# A minibinder against bacterial thioredoxin

An exposed tryptophan sits just ahead of the two active-site cysteines of bacterial thioredoxin. This ring and the loops around it formed the site for a 70-residue helical minibinder.

Target sequence: MGAVAELTGASFEQDVLKSEVPVLVDFWAPWCGPCRHIAPVVEELALENGESVKVAKVNIDDHPGIAESYGISSIPTLMVFKAGDVVERLVGVQPKQRMQEVLDAAKG

Starting binder: SEAEEAARVLREFRGAYAWVRRLARRQGRPTAREAGLHVLANLEALPIARRDPRLRELVEDIRRLIRELQ

Backbone model:
């Protein structure tokens, strides 16, 4: 079982919007080569940050309503949620260091 | 096999095509055009998209959709 939870419409509210810690959400799809390439990096972030953050992913083909709600028009897109609000949005492939920096800022 | 790869890619990118059309209905033409260009780039990066007739047709369908969204 990976450290990155796959979200559904049912789990998004509970696991992301109502989370007591910041949540990094990876918006992806099977047809997106770069999305698959960053998946191991996102998994590393989940493991390295432990319980201080949650890391999850949303397949936009399976959950177009969620993607639409957050204006997803390009993938991969990473969003950091804090207290139910989007506090950071990273579009495209980003270095691991940048992803960690936005997570650190959200922990604050 | 190559035939199985082509079938998988075709299914995935038909899904991507549907996503672009949904964006056009829900978010508007500029957003959908951006997504269409993104989908096209991902498909064209795959060598099989140039070899398989159905994938070549899909590339042209996506290009046509992008033009319609201008």
């Amino acid at each position: 079982m990976g450290a990155v939870a796959e979200l559904t419409g049912a789990s998004f509210e509970q696991d992301v919007l109502k989370s007591e810690v910041p949540v990094l959400v990876d918006f992806w799809a099977p047809w997106c080569g770069p999305c698959r390439h960053i998946a191991p990096v996102v998994e590393e972030l989940a493991l390295e940050n432990g319980e201080s953050v949650k890391v999850a992913k949303v397949n936009i083909d399976d959950h177009p309503g969620i993607a639409e709600s957050y204006g997803i028009s390009s993938i991969p897109t990473l969003m950091v949620f804090k207290a139910g609000d989007v506090v950071e949005r990273l579009v495209g492939v980003q270095p691991k260091q940048r992803m960690q920096e936005v997570l650190d800022a959200a922990k604050g | 096999s190559e035939a199985e790869e082509a079938a998988r890619v075709l299914r995935e990118f038909r899904g991507a095509y549907a996503w672009v059309r949904r964006l056009a209905r829900r978010q508007g033409r500029p957003t959908a055009r951006e997504a269409g260009l993104h989908v096209l780039a991902n498909l064209e990066a795959l060598p099989i998209a140039r070899r398989d007739p159905r994938l070549r047709e899909l590339v042209e369908d996506i290009r046509r959709l992008i033009r319609e969204l201008q």

The binder's first two helices met at that tryptophan, the target's W31. Each variant was built on the running best and compared with it, and mutations were carried forward only where stated. All structures and binding effects here are computed estimates that experiments would have to confirm.

## E12N, F13Q and L23M

As a result of E12N, F13Q and L23M, much predicted affinity was lost. In the binder's first helix, E12 had packed on the target's P30 and W31, F13 had lain against W31, and L23 had grazed I72. The variant could not be placed reliably. Trading a phenyl ring for a polar amide may have weakened the packing around W31, though no mutation was isolated.

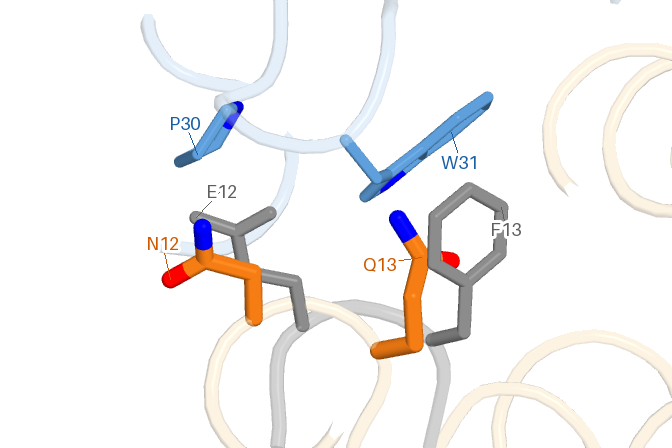
E12N and F13Q laid onto the earlier pose near target P30 and W31, with old side chains gray, new ones orange and target residues blue. In every panel, a dashed line is a polar contact in that particular model; the discussion ignores those that don't recur across predictions.

## A16I, E34T and H38L

With A16I, E34T and H38L, the binder's modelled hold loosened sharply. Binder A16 had touched the target's W31, while in the second helix E34 had hydrogen-bonded to target S73. Binder H38 had packed on W31, S74 and I75 and bonded to the I75 backbone. No dependable pose emerged, so crowding at 16 could not be distinguished from lost polar contacts.

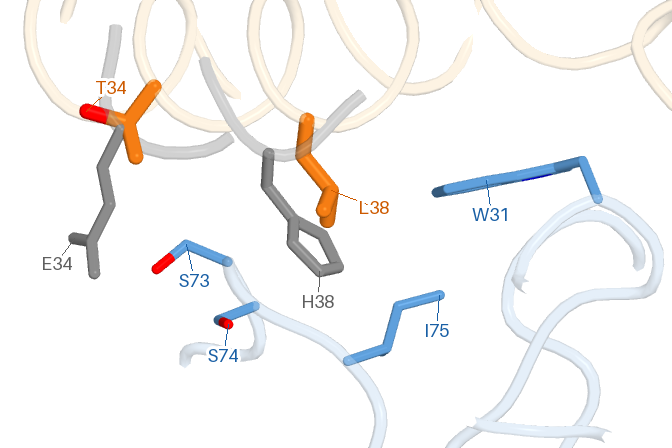
H38L and E34T with target W31, S73, S74 and I75.

## R26E

R26E was predicted to make the binder less potent than the running best. The first-helix arginine had packed against the target's E68 and formed a salt bridge with it. Glutamate would put like charges together, a plausible reason why the docking became uncertain.

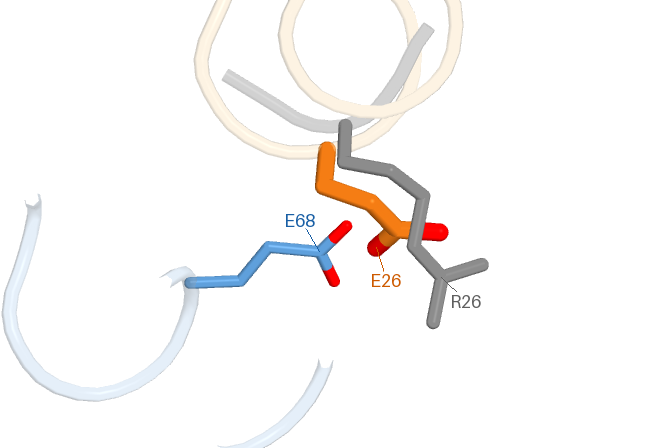
R26E with target E68.

## A35T

As a result of A35T, computed affinity fell. The alanine, in the second helix, had only brushed the target's S73, and the variant found no convincing pose. Threonine's branched side chain may have needed more room than was available, and it also suits helices less well.

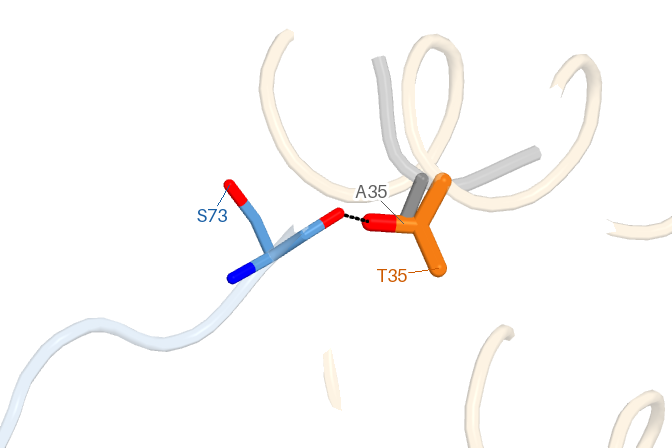
A35T with target S73.

## E12W, R22I and E34D

With E12W, R22I and E34D, the predicted hold became much looser. Binder R22 had packed on the target's P64 and paired with E68, a salt bridge isoleucine cannot make. The variant also put a bulky ring near target P30 and W31 and shortened the side chain that had reached S73. Without a reliable pose, the causes remained unresolved.

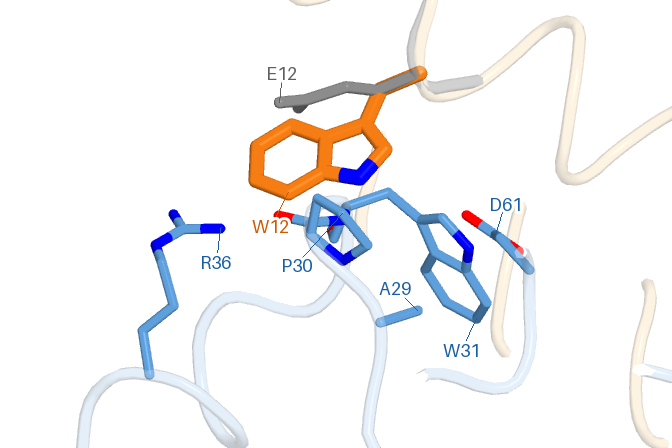
E12W laid onto the earlier pose near target P30, W31, R36 and D61.

## G15R

G15R made the binder far more potent in the prediction. The first-helix glycine had scarcely reached the target's D61. Arginine packed on D61, hydrogen-bonded to its backbone and formed a salt bridge with D62. A long, positive side chain apparently suited this acidic loop, and replacing glycine may also have steadied the helix. This variant became the running best.

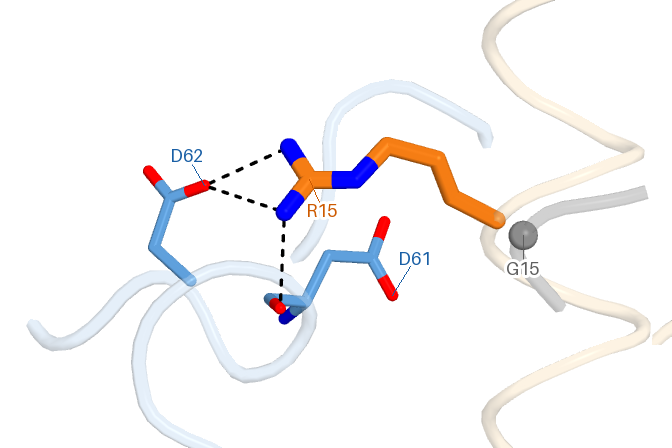
G15R with target D61 and D62.

## E12I

As a result of E12I, some predicted affinity was lost. Isoleucine packed on the target's P30 and W31 just as glutamate had, so the contacts did not explain the drop.

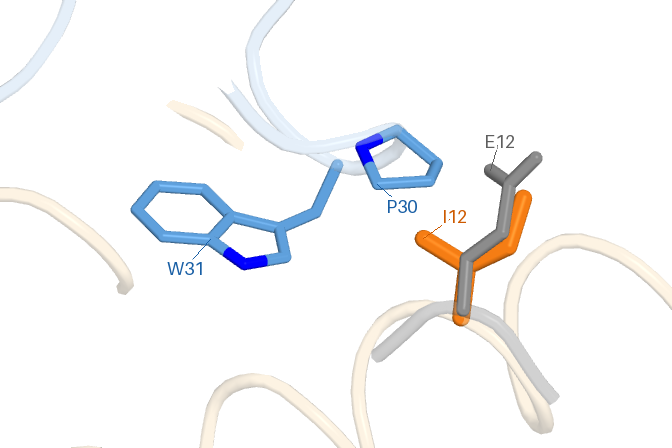
E12I with target P30 and W31.

## Q27R, T31V and H38F

With Q27R, T31V and H38F, the modelled hold tightened. Binder Q27 had by then only grazed the target's E68, whereas R27 hydrogen-bonded to the backbone of G71. Binder position 31 stayed in faint contact with target S73. At 38, phenylalanine gave up histidine's contact with target S74 and its bond to the I75 backbone, kept packing on W31 and I75, and reached C32 and P34.

Elsewhere, binder L23 settled against target S73, while binder E12 and N42 stopped packing on W31. A nonpolar ring plausibly suited the hydrophobic patch by the active site, but the gain belonged to the three mutations together. All were carried into the new running best.

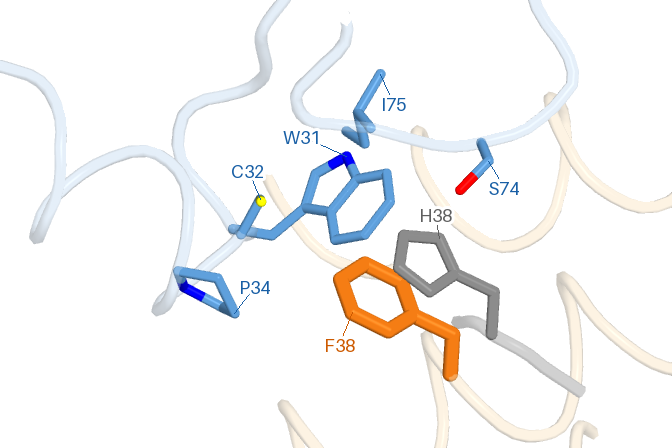
H38F with target W31, C32, P34, S74 and I75.

## F13L

F13L was predicted to leave the binder far less potent than the running best. Phenylalanine had packed on the target's W31, and with leucine no trustworthy complex was found. Since leucine is also hydrophobic, the ring's reach or flat shape probably mattered.

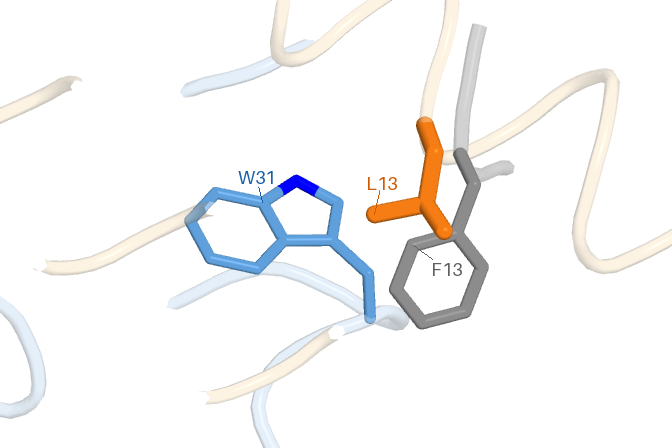
F13L with target W31.

## R27W, V39A and N42F

As a result of R27W, V39A and N42F, computed affinity dropped steeply. Binder R27 and N42 had hydrogen-bonded to the backbones of target G71 and G33, respectively, and binder V39 had packed on W31. The variant had no clear pose. Added bulk at either edge or thinner packing on W31 could have been responsible.

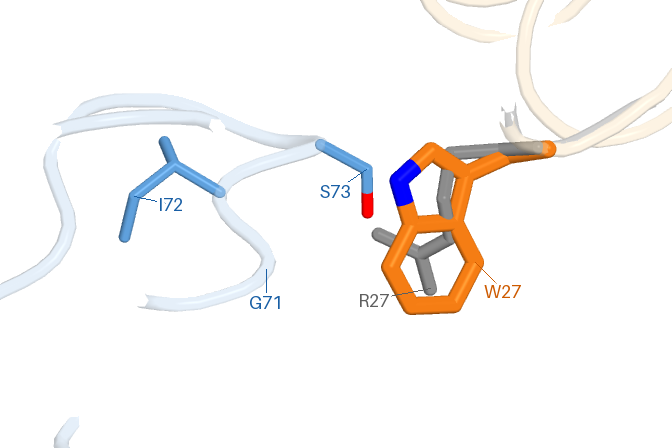
R27W laid onto the earlier pose near target G71, I72 and S73.

## E12D, R15H and R27M

With E12D, R15H and R27M, the predicted hold was about unchanged. Binder D12 only skimmed the target's P30, W31 and D61, where glutamate had packed on P30. H15 still packed on D61 but lacked arginine's backbone bond and its salt bridge to D62. M27 exchanged the bond to target G71 for packing on S73. Those polar contacts thus seemed dispensable in this combination, although gains and losses may have cancelled.

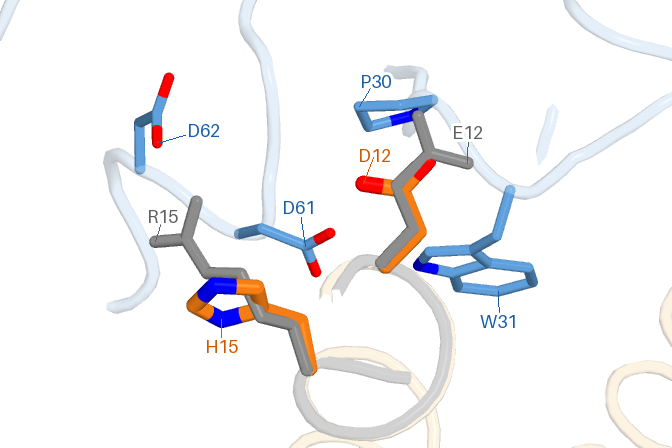
R15H and E12D with target P30, W31, D61 and D62.

## A3E, L37R and N42D

A3E, L37R and N42D together rendered the binder much less potent in the model. Binder A3 and L37 had made no steady target contact, while N42 had bonded to the backbone of target G33. The variant could not be docked with confidence. The new charges might have disturbed the binder's fold or its approach, but the contacts gave no clear answer.

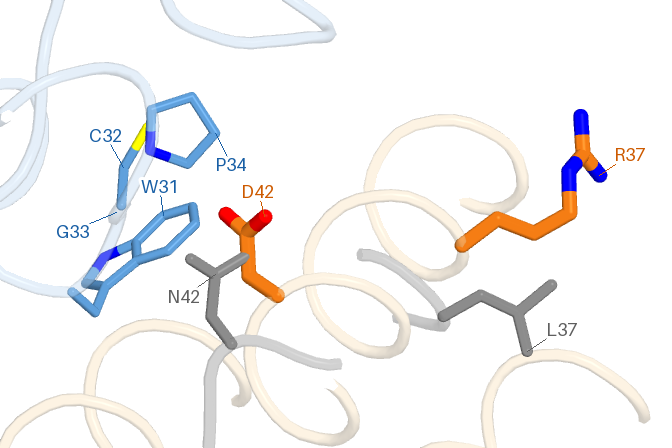
N42D and L37R with target W31, C32, G33 and P34.

## R15Y

As a result of R15Y, a large share of the predicted affinity was lost, and the pose became doubtful. Arginine had engaged the target's D61 and D62. Lost charge alone seemed an incomplete explanation, since histidine had been tolerated alongside other mutations. Tyrosine's larger, rigid ring may have fitted poorly against the loop.

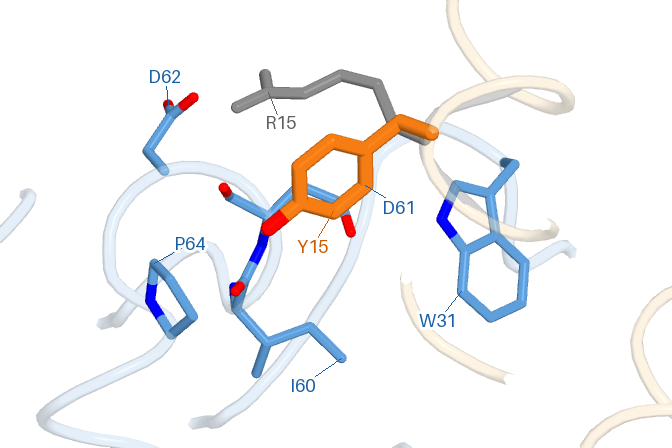
R15Y laid onto the earlier pose near target W31, I60, D61, D62 and P64.

## W19T

With W19T, the computed hold loosened greatly. The binder's first-helix tryptophan had spanned the target's W31, I60 and S73, and the variant lacked a credible pose. Threonine was probably too small to cover that surface.

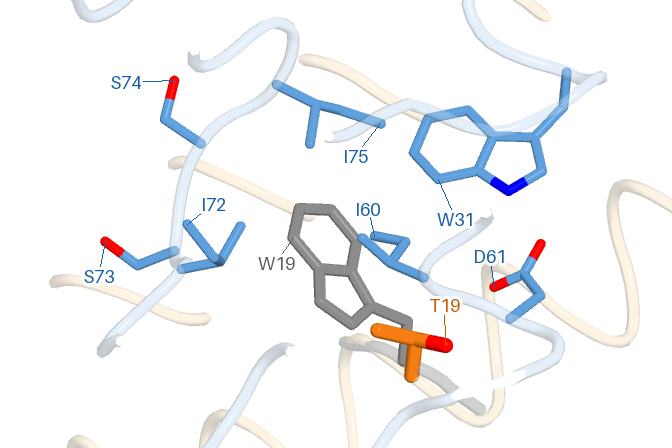
W19T laid onto the earlier pose near target W31, I60, S73 and neighbouring residues.

## F13L, A16F and A35G

F13L, A16F and A35G were predicted to make the binder far less potent. Binder L13 lost steady contact with the target, F16 packed on W31 as alanine had, and G35 brushed target S73 and S74. Binder E12, V39 and N42 gained packing on target W31, C32 and P34, respectively. However, F38 left W31 and C32, and N42 lost its bond to G33. F13L had already been costly alone, and a ring at 16 did not compensate in this combination.

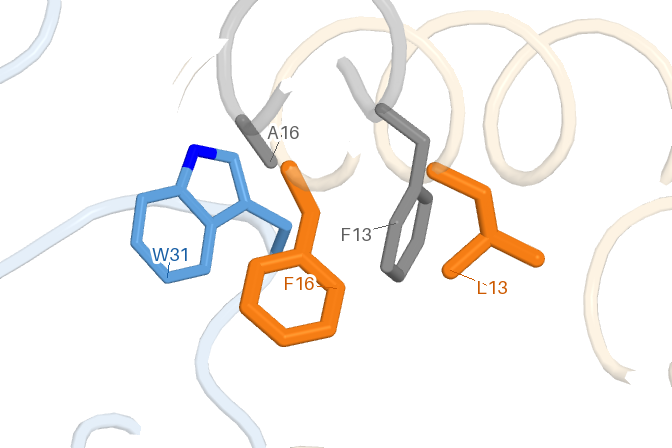
A16F and F13L with target W31.

## A35D

As a result of A35D, modelled affinity fell sharply, and no reliable pose remained. Alanine had sat lightly against the target's S73. Together with A35T, this suggested a tight spot unsuited to larger polar groups, where partly burying a charge would be especially costly.

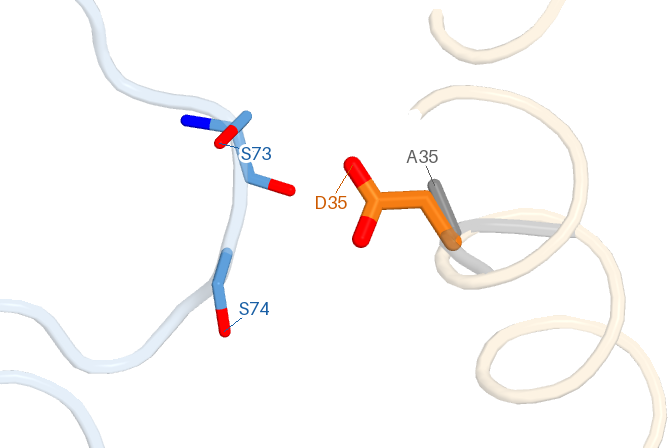
A35D laid onto the earlier pose near target S73 and S74.

## R27S

With R27S, the predicted hold stayed about the same. Arginine had bonded to the backbone of the target's G71, while serine made no lasting contact. That bond apparently added little, which pointed toward H38F or T31V as the source of the earlier gain without separating them.

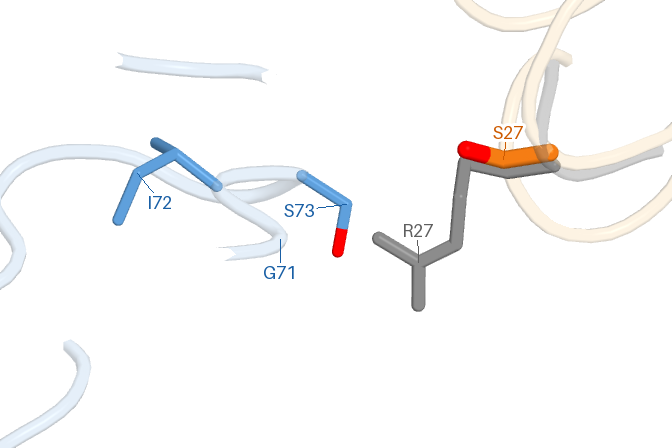
R27S with target G71, I72 and S73.

## V9R, A16G and N42D

V9R, A16G and N42D left the binder about equally potent in the prediction. Binder V9 had made no steady contact, and R9 came near the like charge of target R36. G16 only grazed the target's W31, while binder E12 regained packing there. D42 kept the bond to the G33 backbone. Its acceptance here suggested that A3E or L37R had caused the earlier loss involving N42D.

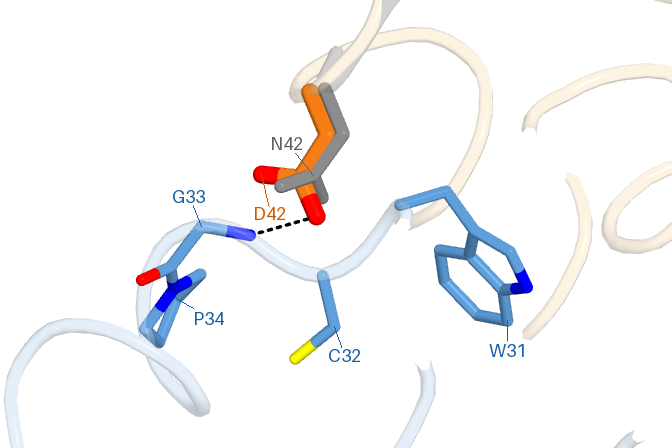
N42D with target W31, C32, G33 and P34.

## E12P

As a result of E12P, computed affinity was neither appreciably gained nor lost. Glutamate had packed on the target's P30, and proline packed on W31 instead. One edge contact may have replaced another, although proline usually strains a helix.

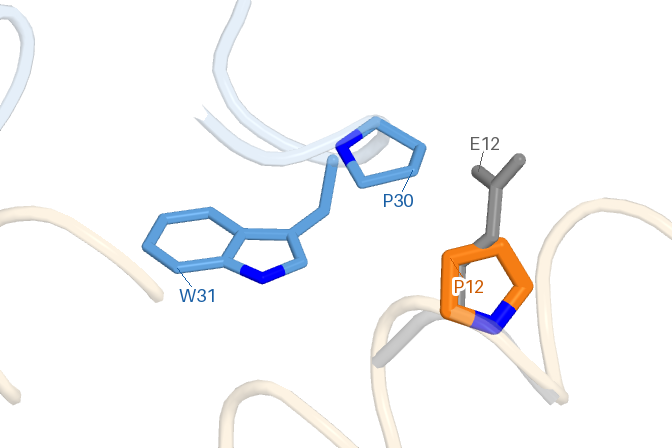
E12P with target P30 and W31.

## The resulting design

The best design carried G15R, Q27R, T31V and H38F. It had a confidently modelled interface and was predicted to bind far better than the starting binder.

Final binder: SEAEEAARVLREFRRAYAWVRRLARRRGRPVAREAGLFVLANLEALPIARRDPRLRELVEDIRRLIRELQ

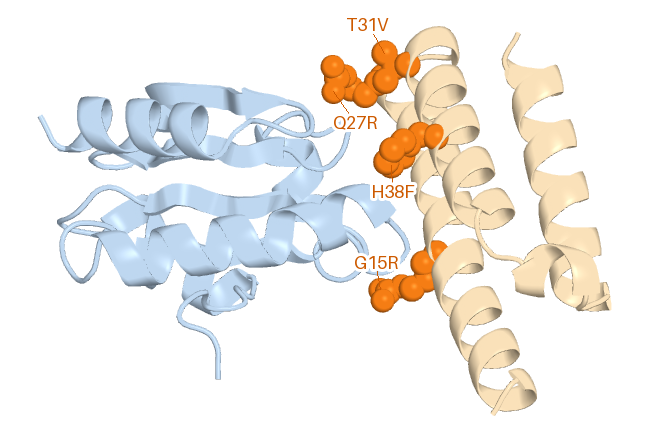
The final complex, with the target pale blue, the binder pale orange and side chains that differ from the start as orange spheres.

## What the target wants

The predictions favored enclosing the target's W31 with binder F13, A16, W19, F38 and V39. The case for large aromatic side chains was strongest at 13 and 19, where a single smaller substitution was very costly. Phenylalanine at 38 also covered target C32, P34 and I75, though its benefit was never isolated.

Along the target's acidic flank, the models favored arginine at binder 15, facing D61 and D62, and retaining R26 opposite E68, which R22 also engaged. Alanine suited binder 35, and either asparagine or aspartate at 42 could bond to the target's G33 backbone. Binder positions 12 and 27 accepted several side chains, though not every one tried.

The predictions argued against shrinking F13 or W19, placing tyrosine at 15 or isoleucine at 12, reversing the charge at 26, and putting larger polar groups at 35.